Side-chain recognition between a minibinder and polyribonucleotide nucleotidyltransferase

The starting design was an 83-residue minibinder with three helices and a long acidic loop, set against polyribonucleotide nucleotidyltransferase from Methanobacteriaceae, or possibly one domain of it. All structures and binding outcomes described here came from computation, not measurement.

Target sequence: MPDIEYLKIPKDRIGALIGPKGQVKKMIEDFTQTILDIDSEEGTVEISPRENMEDPLGVWKSNTIIKAIARGFSPENALKLKDDDYYFEIIKIPLYVGKSKKALARYKGRIIGKDGKTRELIIEMADVAMAVYGKTVSLIGEMENLMVAKEAVEMILNGSRHKSVYGFLEAKKQDRKMKEFKNLIGLETEDEIEFRDDI

Starting design: RELSDDEWEDVFDSFFDQFEPENDDDDSDDDDFEEEGPANEAALYTGLLSGATNVDTSGLSSDQLATVEAYQKFYEYLQAYLQ

Folding the sequences together gives this model.
Amino acid sequence: MPDIEYLKIPKDRIGALIGPKGQVKKMIEDFTQTILDIDSEEGTVEISPRENMEDPLGVWKSNTIIKAIARGFSPENALKLKDDDYYFEIIKIPLYVGKSKKALARYKGRIIGKDGKTRELIIEMADVAMAVYGKTVSLIGEMENLMVAKEAVEMILNGSRHKSVYGFLEAKKQDRKMKEFKNLIGLETEDEIEFRDDI
Amino acid sequence: RELSDDEWEDVFDSFFDQFEPENDDDDSDDDDFEEEGPANEAALYTGLLSGATNVDTSGLSSDQLATVEAYQKFYEYLQAYLQ
């Protein structure tokens, strides 16, 4: 049997994990064929497999969905992780900007942007879900999309201007459309192979 | 009047550059100690970055209250710039 997993999550995220009348907890358990033992007082979750668990990764998928809820995702977005095509990424802001509270406040503000528009831009142009919670920015999406969104967030955290981030996202969106068009018409090209062009 | 996005970003950076990186703020890095109010995350910051003046502070942690204060000061700084 797969090993039992233990998590500790922020206590204020327990309500989202359980959901109205326990519906979110039940959905996670049913989709992953696991049993969740939640201690609301301690903020702990024990994940164990049901006897009939068919997916050997069921406990791991349950763990990932719960981590997403812990990092501020709605249950609706976190449950996208039941699909093997969707991935979850956590970006720890202090690794880029330091641990000071002022830097944290500043750079969370940069990621959200004026009127929330920077966050909305990343979500829409990279086709991901994004949550900002505590010291993290977290992303859910298909792998190619997730990598684009992660780079956009990292550009912001490294001090890039928002217009540079927009240009990057626009370029990547156009690259994806060109690749999809080539696939549609039967031109199965590799991604552009980066050779040394300076020879 | 309304600022261009570039102008807004310049004013934002000008304001926050006054608080040079340092430094000796608490550097606790323990998720167990993060108390997040119900309006954390994108919703809180979206309101602050839109210039909201009547932010509901009930349920906010002390760190979130300090964030609200910093952005209220930024809004004042921005208003002085627009004059």

Binder helix 1 lay along a basic surface. Its D6, E9, D10, D13 and D17 formed a network of salt bridges with target R106, R110, R161 and K163, while its W8, F12 and F16 rested against target lysine and arginine residues. In helix 2, Y45 and L49 covered the region around target G109 and I112, and A42 met target R119. Helix 3 placed T67 and Y71 against target A105. Each variant was made from, and compared with, the best design up to that point, called the incumbent.

1. With A42L, the design was expected to be a stronger binder. The alanine in helix 2 had reached only target R119, whereas leucine kept that contact and extended to target I112. The larger aliphatic side chain probably filled space that a methyl group had left open. In the binder's long loop, F33 and E35 also gained contacts with target R71. This variant became the incumbent.

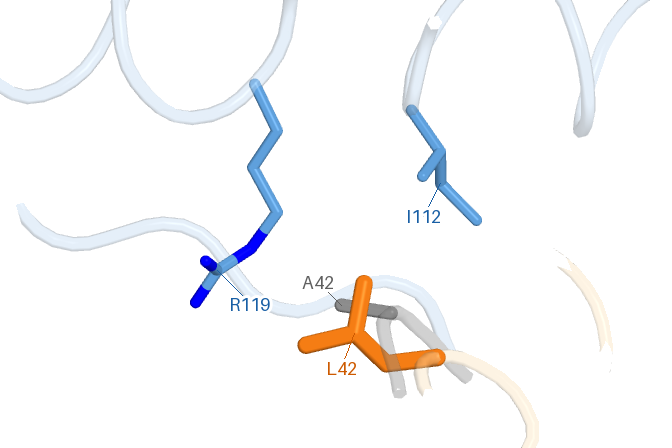
A42L beside target I112 and R119, with the old side chain in gray, the new one in orange and target residues in blue. The close-ups each come from a single predicted structure, whose polar contacts are dashed; the text goes by what most predictions agree on, which may be fewer bonds.

2. L3I and F19Y together came out ahead in the prediction. Near the binder's N terminus, L3 had lacked a steady partner, but isoleucine settled against target K114. Just beyond helix 1, residue 19 exchanged packing against target K102 for a hydrogen bond to it through the binder backbone, so the new hydroxyl had no evident role. Binder D5 gained hydrogen bonds to target H162 and Y166, while binder E35 lost its salt bridge. Neither mutation could be credited alone, and both joined A42L in the incumbent.

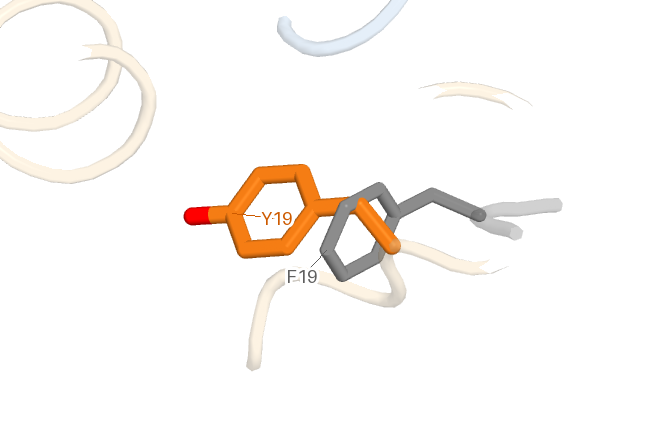
F19Y, with the old binder laid onto the new pose and no target residue near enough to draw.

3. S50N was predicted to be harmless but no improvement, and was not kept. Serine in helix 2 had rested against target D115, and asparagine did the same while adding a hydrogen bond. Such a bond may yield little when both partners must give up water to form it.

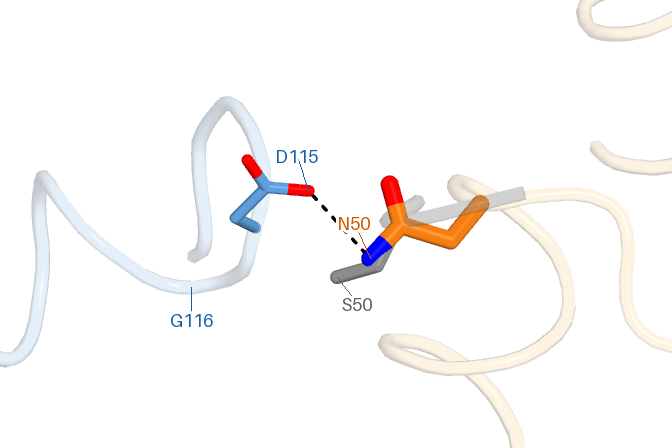
S50N with target D115 and G116.

4. F12Y came out level with the incumbent, which stayed in place. The ring in helix 1 still lay against target R106, G109 and R110, and its hydroxyl bonded to the backbone of target A105 and R106. Binder D5, however, lost its hydrogen bonds to the target, which may have offset the addition.

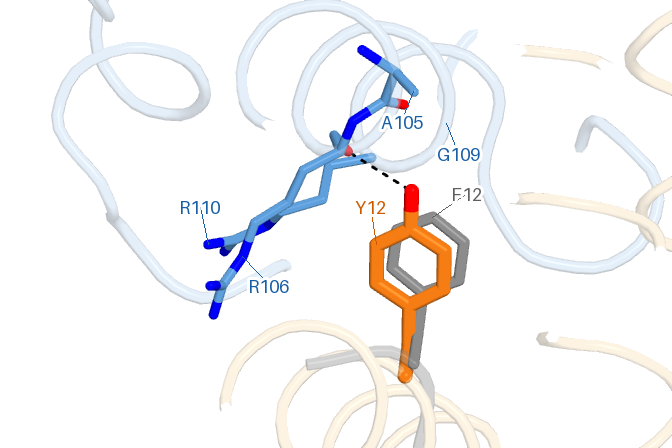
F12Y among target A105, R106, G109 and R110.

5. The pair D5F and E35V was computed to be neutral and was set aside. In helix 1, phenylalanine replaced hydrogen bonds to target H162 and Y166 with packing across target G113, K114, K117 and H162. Loop residue 35 only grazed the target as either glutamate or valine. Polar and nonpolar contacts at binder position 5 thus seemed of similar worth.

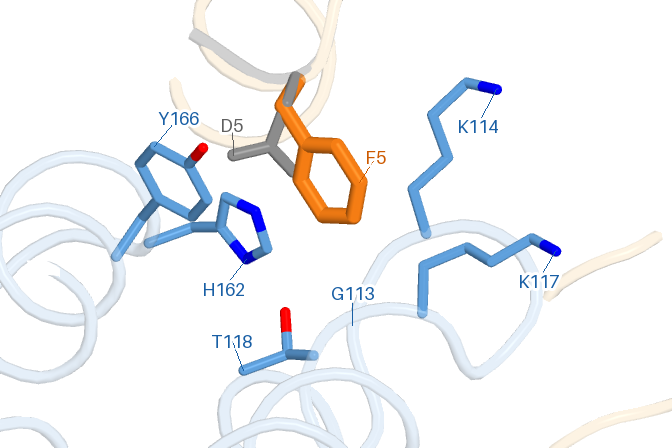
D5F with target G113, K114, K117, T118, H162 and Y166.

6. F12L left predicted binding about the same and was not adopted. Leucine retained the packing against target G109 and R110 but gave up that against target R106. Taken with the tyrosine variant, this suggested that a sizeable hydrophobic side chain sufficed at binder position 12, whether aromatic or not.

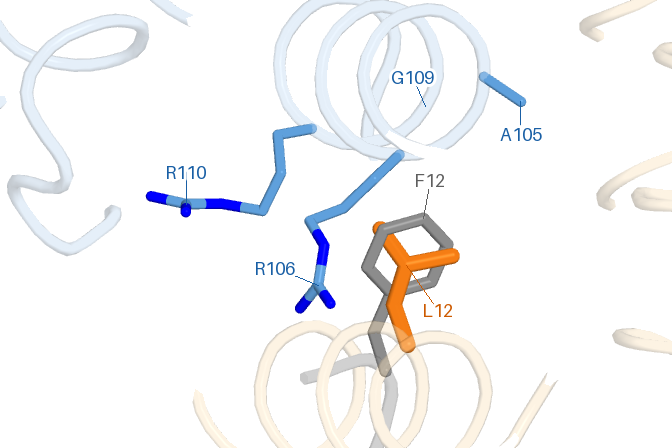
F12L beside target A105, R106, G109 and R110.

7. Combining Y19Q with L49H gave what was expected to be a far weaker binder. Glutamine in the loop lost the backbone hydrogen bond to target K102. In helix 2, leucine had covered target G109 and I112; histidine left I112, bonded to the backbone of G109 and leaned toward target G113 and K114. A polar ring may have been a poor substitute against isoleucine, although the effects of the two mutations could not be separated. Both were dropped.

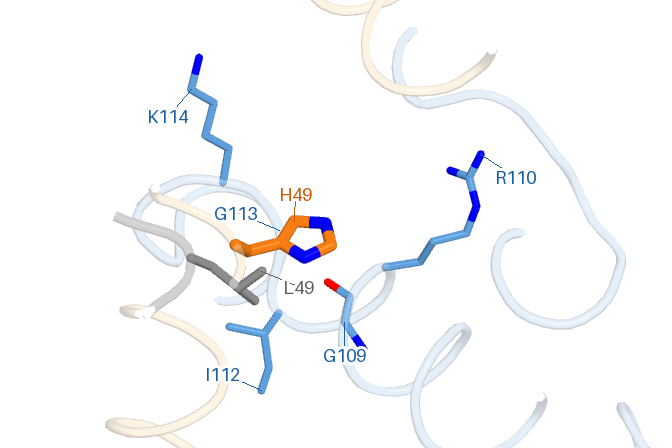
L49H with target G109, R110, I112, G113 and K114.

8. D6Q made no appreciable difference to the prediction, and the incumbent stood. Glutamine in helix 1 gave up the aspartate's salt bridge and backbone hydrogen bond to target R161. Binder D13 gained a salt bridge to the same arginine, suggesting that the acidic residues of this helix could cover for one another.

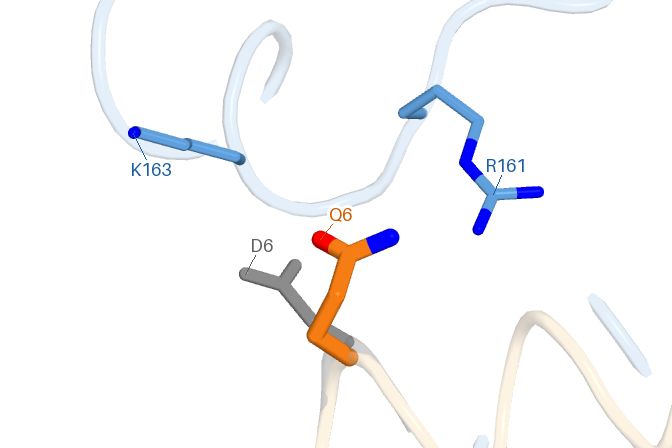
D6Q near target R161 and K163.

9. D26E and E34D were together predicted to be harmless, without displacing the incumbent. Both mutations preserved charge in the long loop. Binder residue 26 remained at the fringe of target K99 and S100, and residue 34 still lay against target K8. Side-chain length appeared to matter little at these sites.

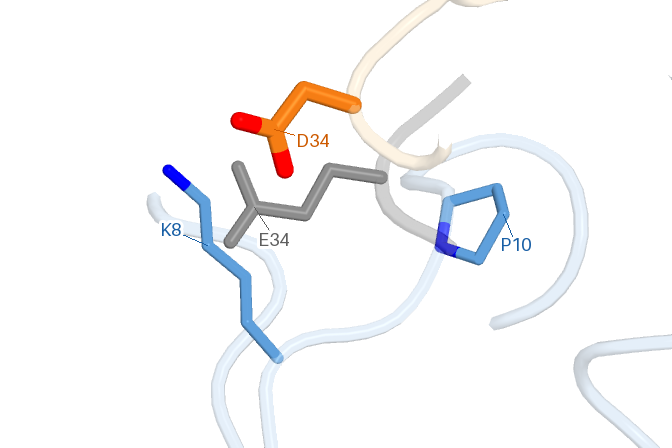
E34D with target K8 and P10.

10. The variant bearing E35D and L49E came out behind in the prediction and was discarded. Loop residue 35 had only marginal contact before and after. Glutamate at binder position 49 abandoned the leucine's contacts with target G109 and I112 for target K114 and D115. It bonded to the backbone of that aspartate, but also brought like charges together. Repulsion and lost nonpolar packing offered a plausible explanation, though L49E was not tested alone.

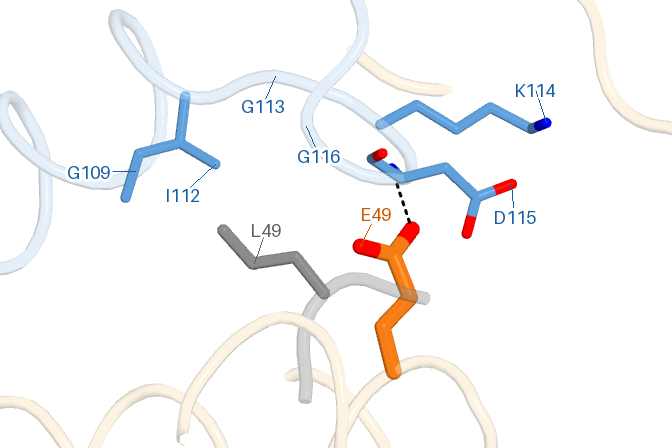
L49E with target G109 and the stretch from I112 to G116.

11. E9D with E35D was computed to be neither favorable nor unfavorable, and was not retained. In helix 1, E9 had formed salt bridges with target R110 and R161, whereas the shorter aspartate reached only target H162. Binder D35 had no lasting partner. New salt bridges from binder D5 to target K114 and K117 may have compensated.

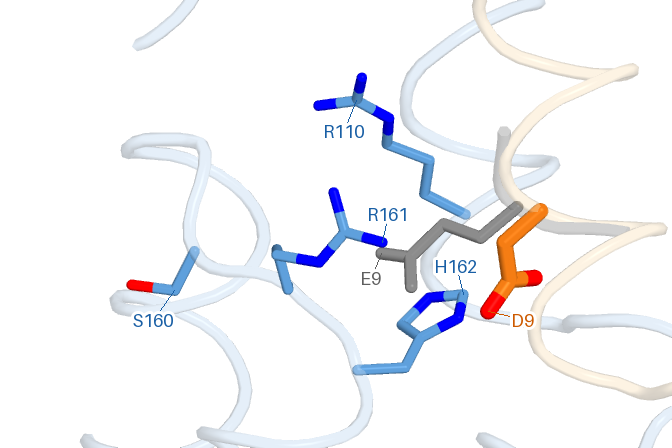
E9D beside target R110, S160, R161 and H162.

12. D26Y and F33M, both in the long loop, tied with the incumbent in the prediction and were left out. Where D26 had made little contact, tyrosine spread over a patch including target P94, K99 and L104. Methionine largely surrendered the phenylalanine's packing against target R71, I90 and K92. Either the gain and loss cancelled, or neither patch contributed much.

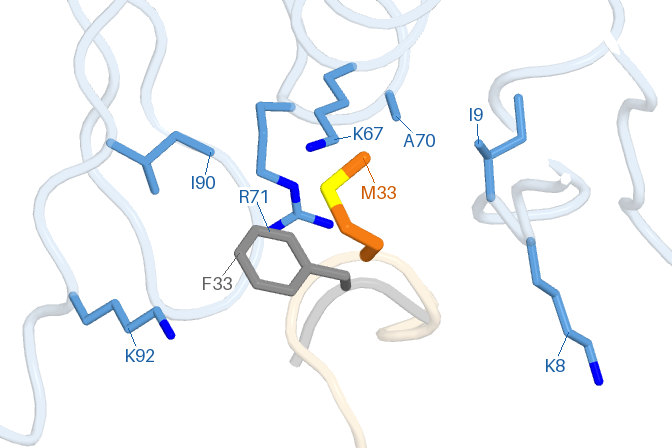
F33M with target residues including K8, R71, I90 and K92.

13. W8Q together with F16D was computed to be strongly unfavorable and was rejected. In the incumbent's helix 1, W8 had covered target G113 and K114, and F16 had covered target A105 and R106. The variant could not be placed reliably on the target, so its contacts were unknown. Replacing both rings with smaller polar groups probably removed important packing or unsettled the helix, but the share of each mutation was unresolved.

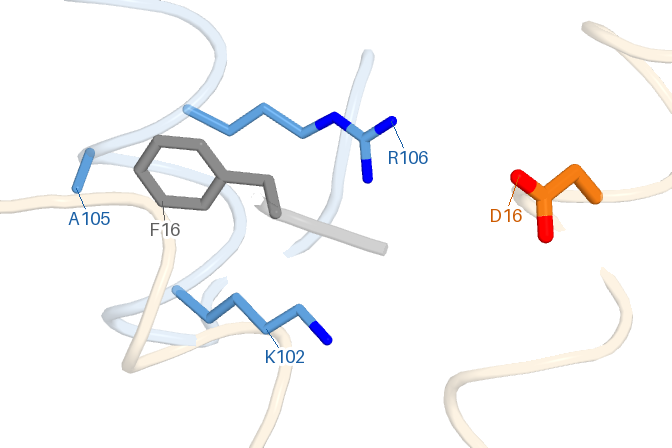
F16D, with the variant laid onto the earlier design's pose, beside target K102, A105 and R106.

14. Predicted binding was essentially unchanged by D17V and D24T, so neither was carried forward. Valine in helix 1 lost the salt bridge to target R106, and threonine in the loop lost hydrogen bonds to the backbone of target K101 and K102. The contacts did not explain why these losses were tolerated.

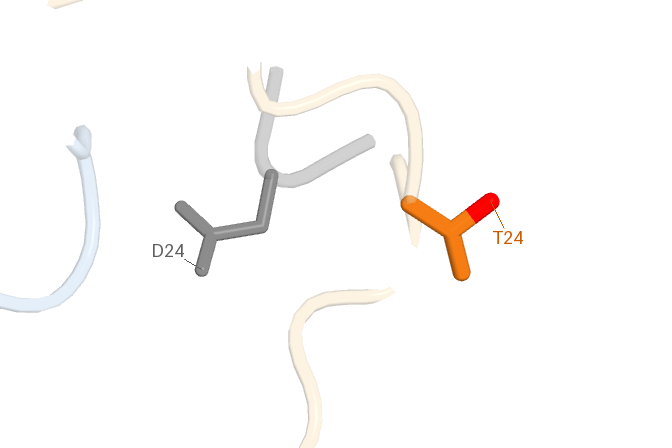
D24T, with the old binder laid onto the new pose and no target residue within drawing range.

15. F12Y paired with E35I came out even in the prediction, leaving the incumbent in place. Tyrosine again bonded to the backbone of target A105 and R106. Isoleucine engaged the target more closely than the loop glutamate had, resting against target K8 and forming a main-chain hydrogen bond with target K11. As in variant 4, binder D5 lost its hydrogen bonds, and the added contacts brought no net advantage.

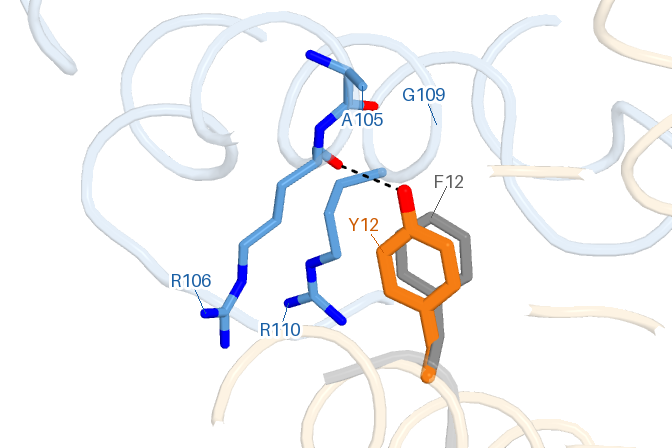
F12Y with target A105, R106, G109 and R110.

16. F33D and T46A were predicted to be jointly harmless, and the incumbent was again retained. The loop aspartate replaced aromatic packing against target R71, I90 and K92 with a salt bridge to R71, a residue able to accept either kind of partner. Alanine in helix 2 kept little of the threonine's contact with target I112, which suggested that this contact was dispensable.

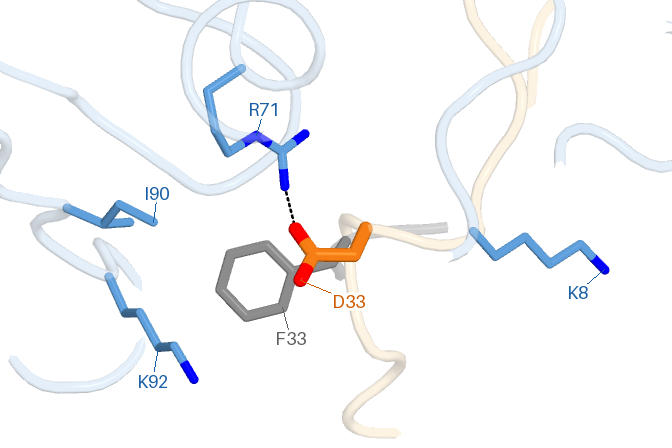
F33D near target K8, R71, I90 and K92.

17. G37T with Y71Q fell far behind in the prediction and was not kept. Loop residue 37 remained on the edge of the interface. In helix 3, Y71 had both lain against target A105 and G109 and bonded to their backbone, while glutamine scarcely reached them. Loss of this combined fit was a plausible cause, but replacing glycine with a branched residue could also have strained the loop.

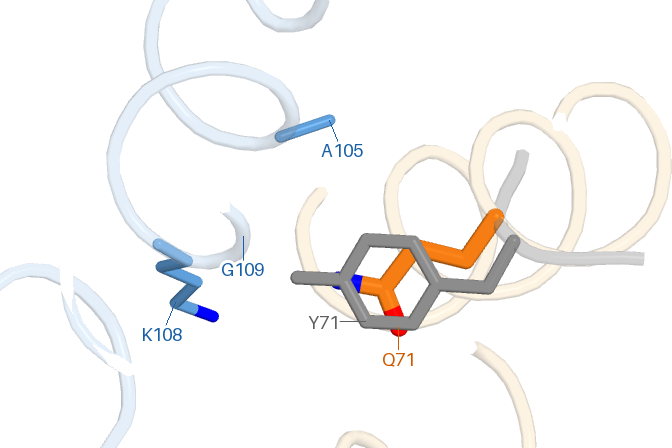
Y71Q beside target A105, K108 and G109.

18. The combination of E34D and E35D was computed to be neutral and was not adopted. In the long loop, residue 34 drew back from target K8. Residue 35, formerly peripheral, formed a salt bridge with target R71 and a hydrogen bond to the backbone of target K135. The loop appeared able to trade partners at little cost or benefit.

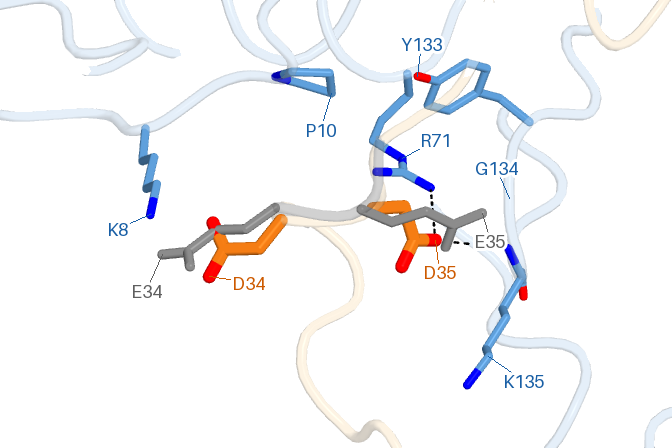
E34D and E35D with target K8, P10, R71, Y133, G134 and K135.

The best design overall was variant 2, carrying L3I, F19Y and A42L. It was expected to be a much stronger binder than the starting design, and its interface was modelled with confidence.

Final design: REISDDEWEDVFDSFFDQYEPENDDDDSDDDDFEEEGPANELALYTGLLSGATNVDTSGLSSDQLATVEAYQKFYEYLQAYLQ

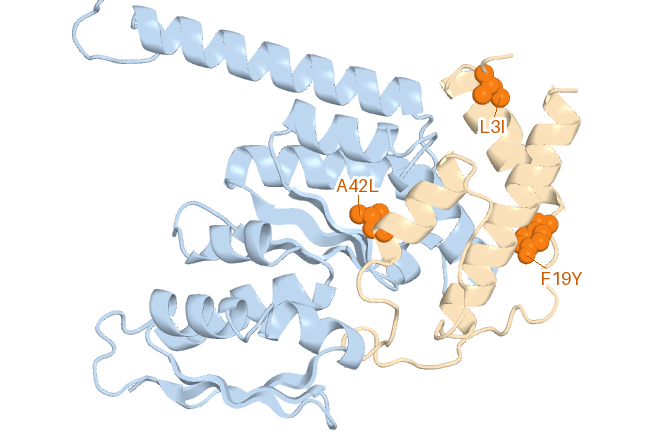
The whole final complex, with the target in pale blue, the binder in pale orange and the side chains that differ from the start as orange spheres.

The predictions favored hydrophobic coverage of the target from A105 to K114, bordered by acidic groups facing its arginines. At binder position 42, leucine was preferred to alanine, and in the final design it reached target I112, R119 and V132. Binder I3 and Y19 were favored as a pair. The interface also appeared to rest on the binder's aromatic W8 and F16, aliphatic L49 and hydrogen-bonding ring at Y71, although the evidence for these came only from double mutations. Binder position 12 accepted phenylalanine, tyrosine or leucine.

The predictions argued against replacing the binder's W8 and F16, L49 or Y71 with polar or charged side chains, including an acid at position 49 next to target D115. Individual acidic residues of helix 1 and much of the long loop were more forgiving, and extra hydrogen bonds or salt bridges there did not by themselves improve predicted binding.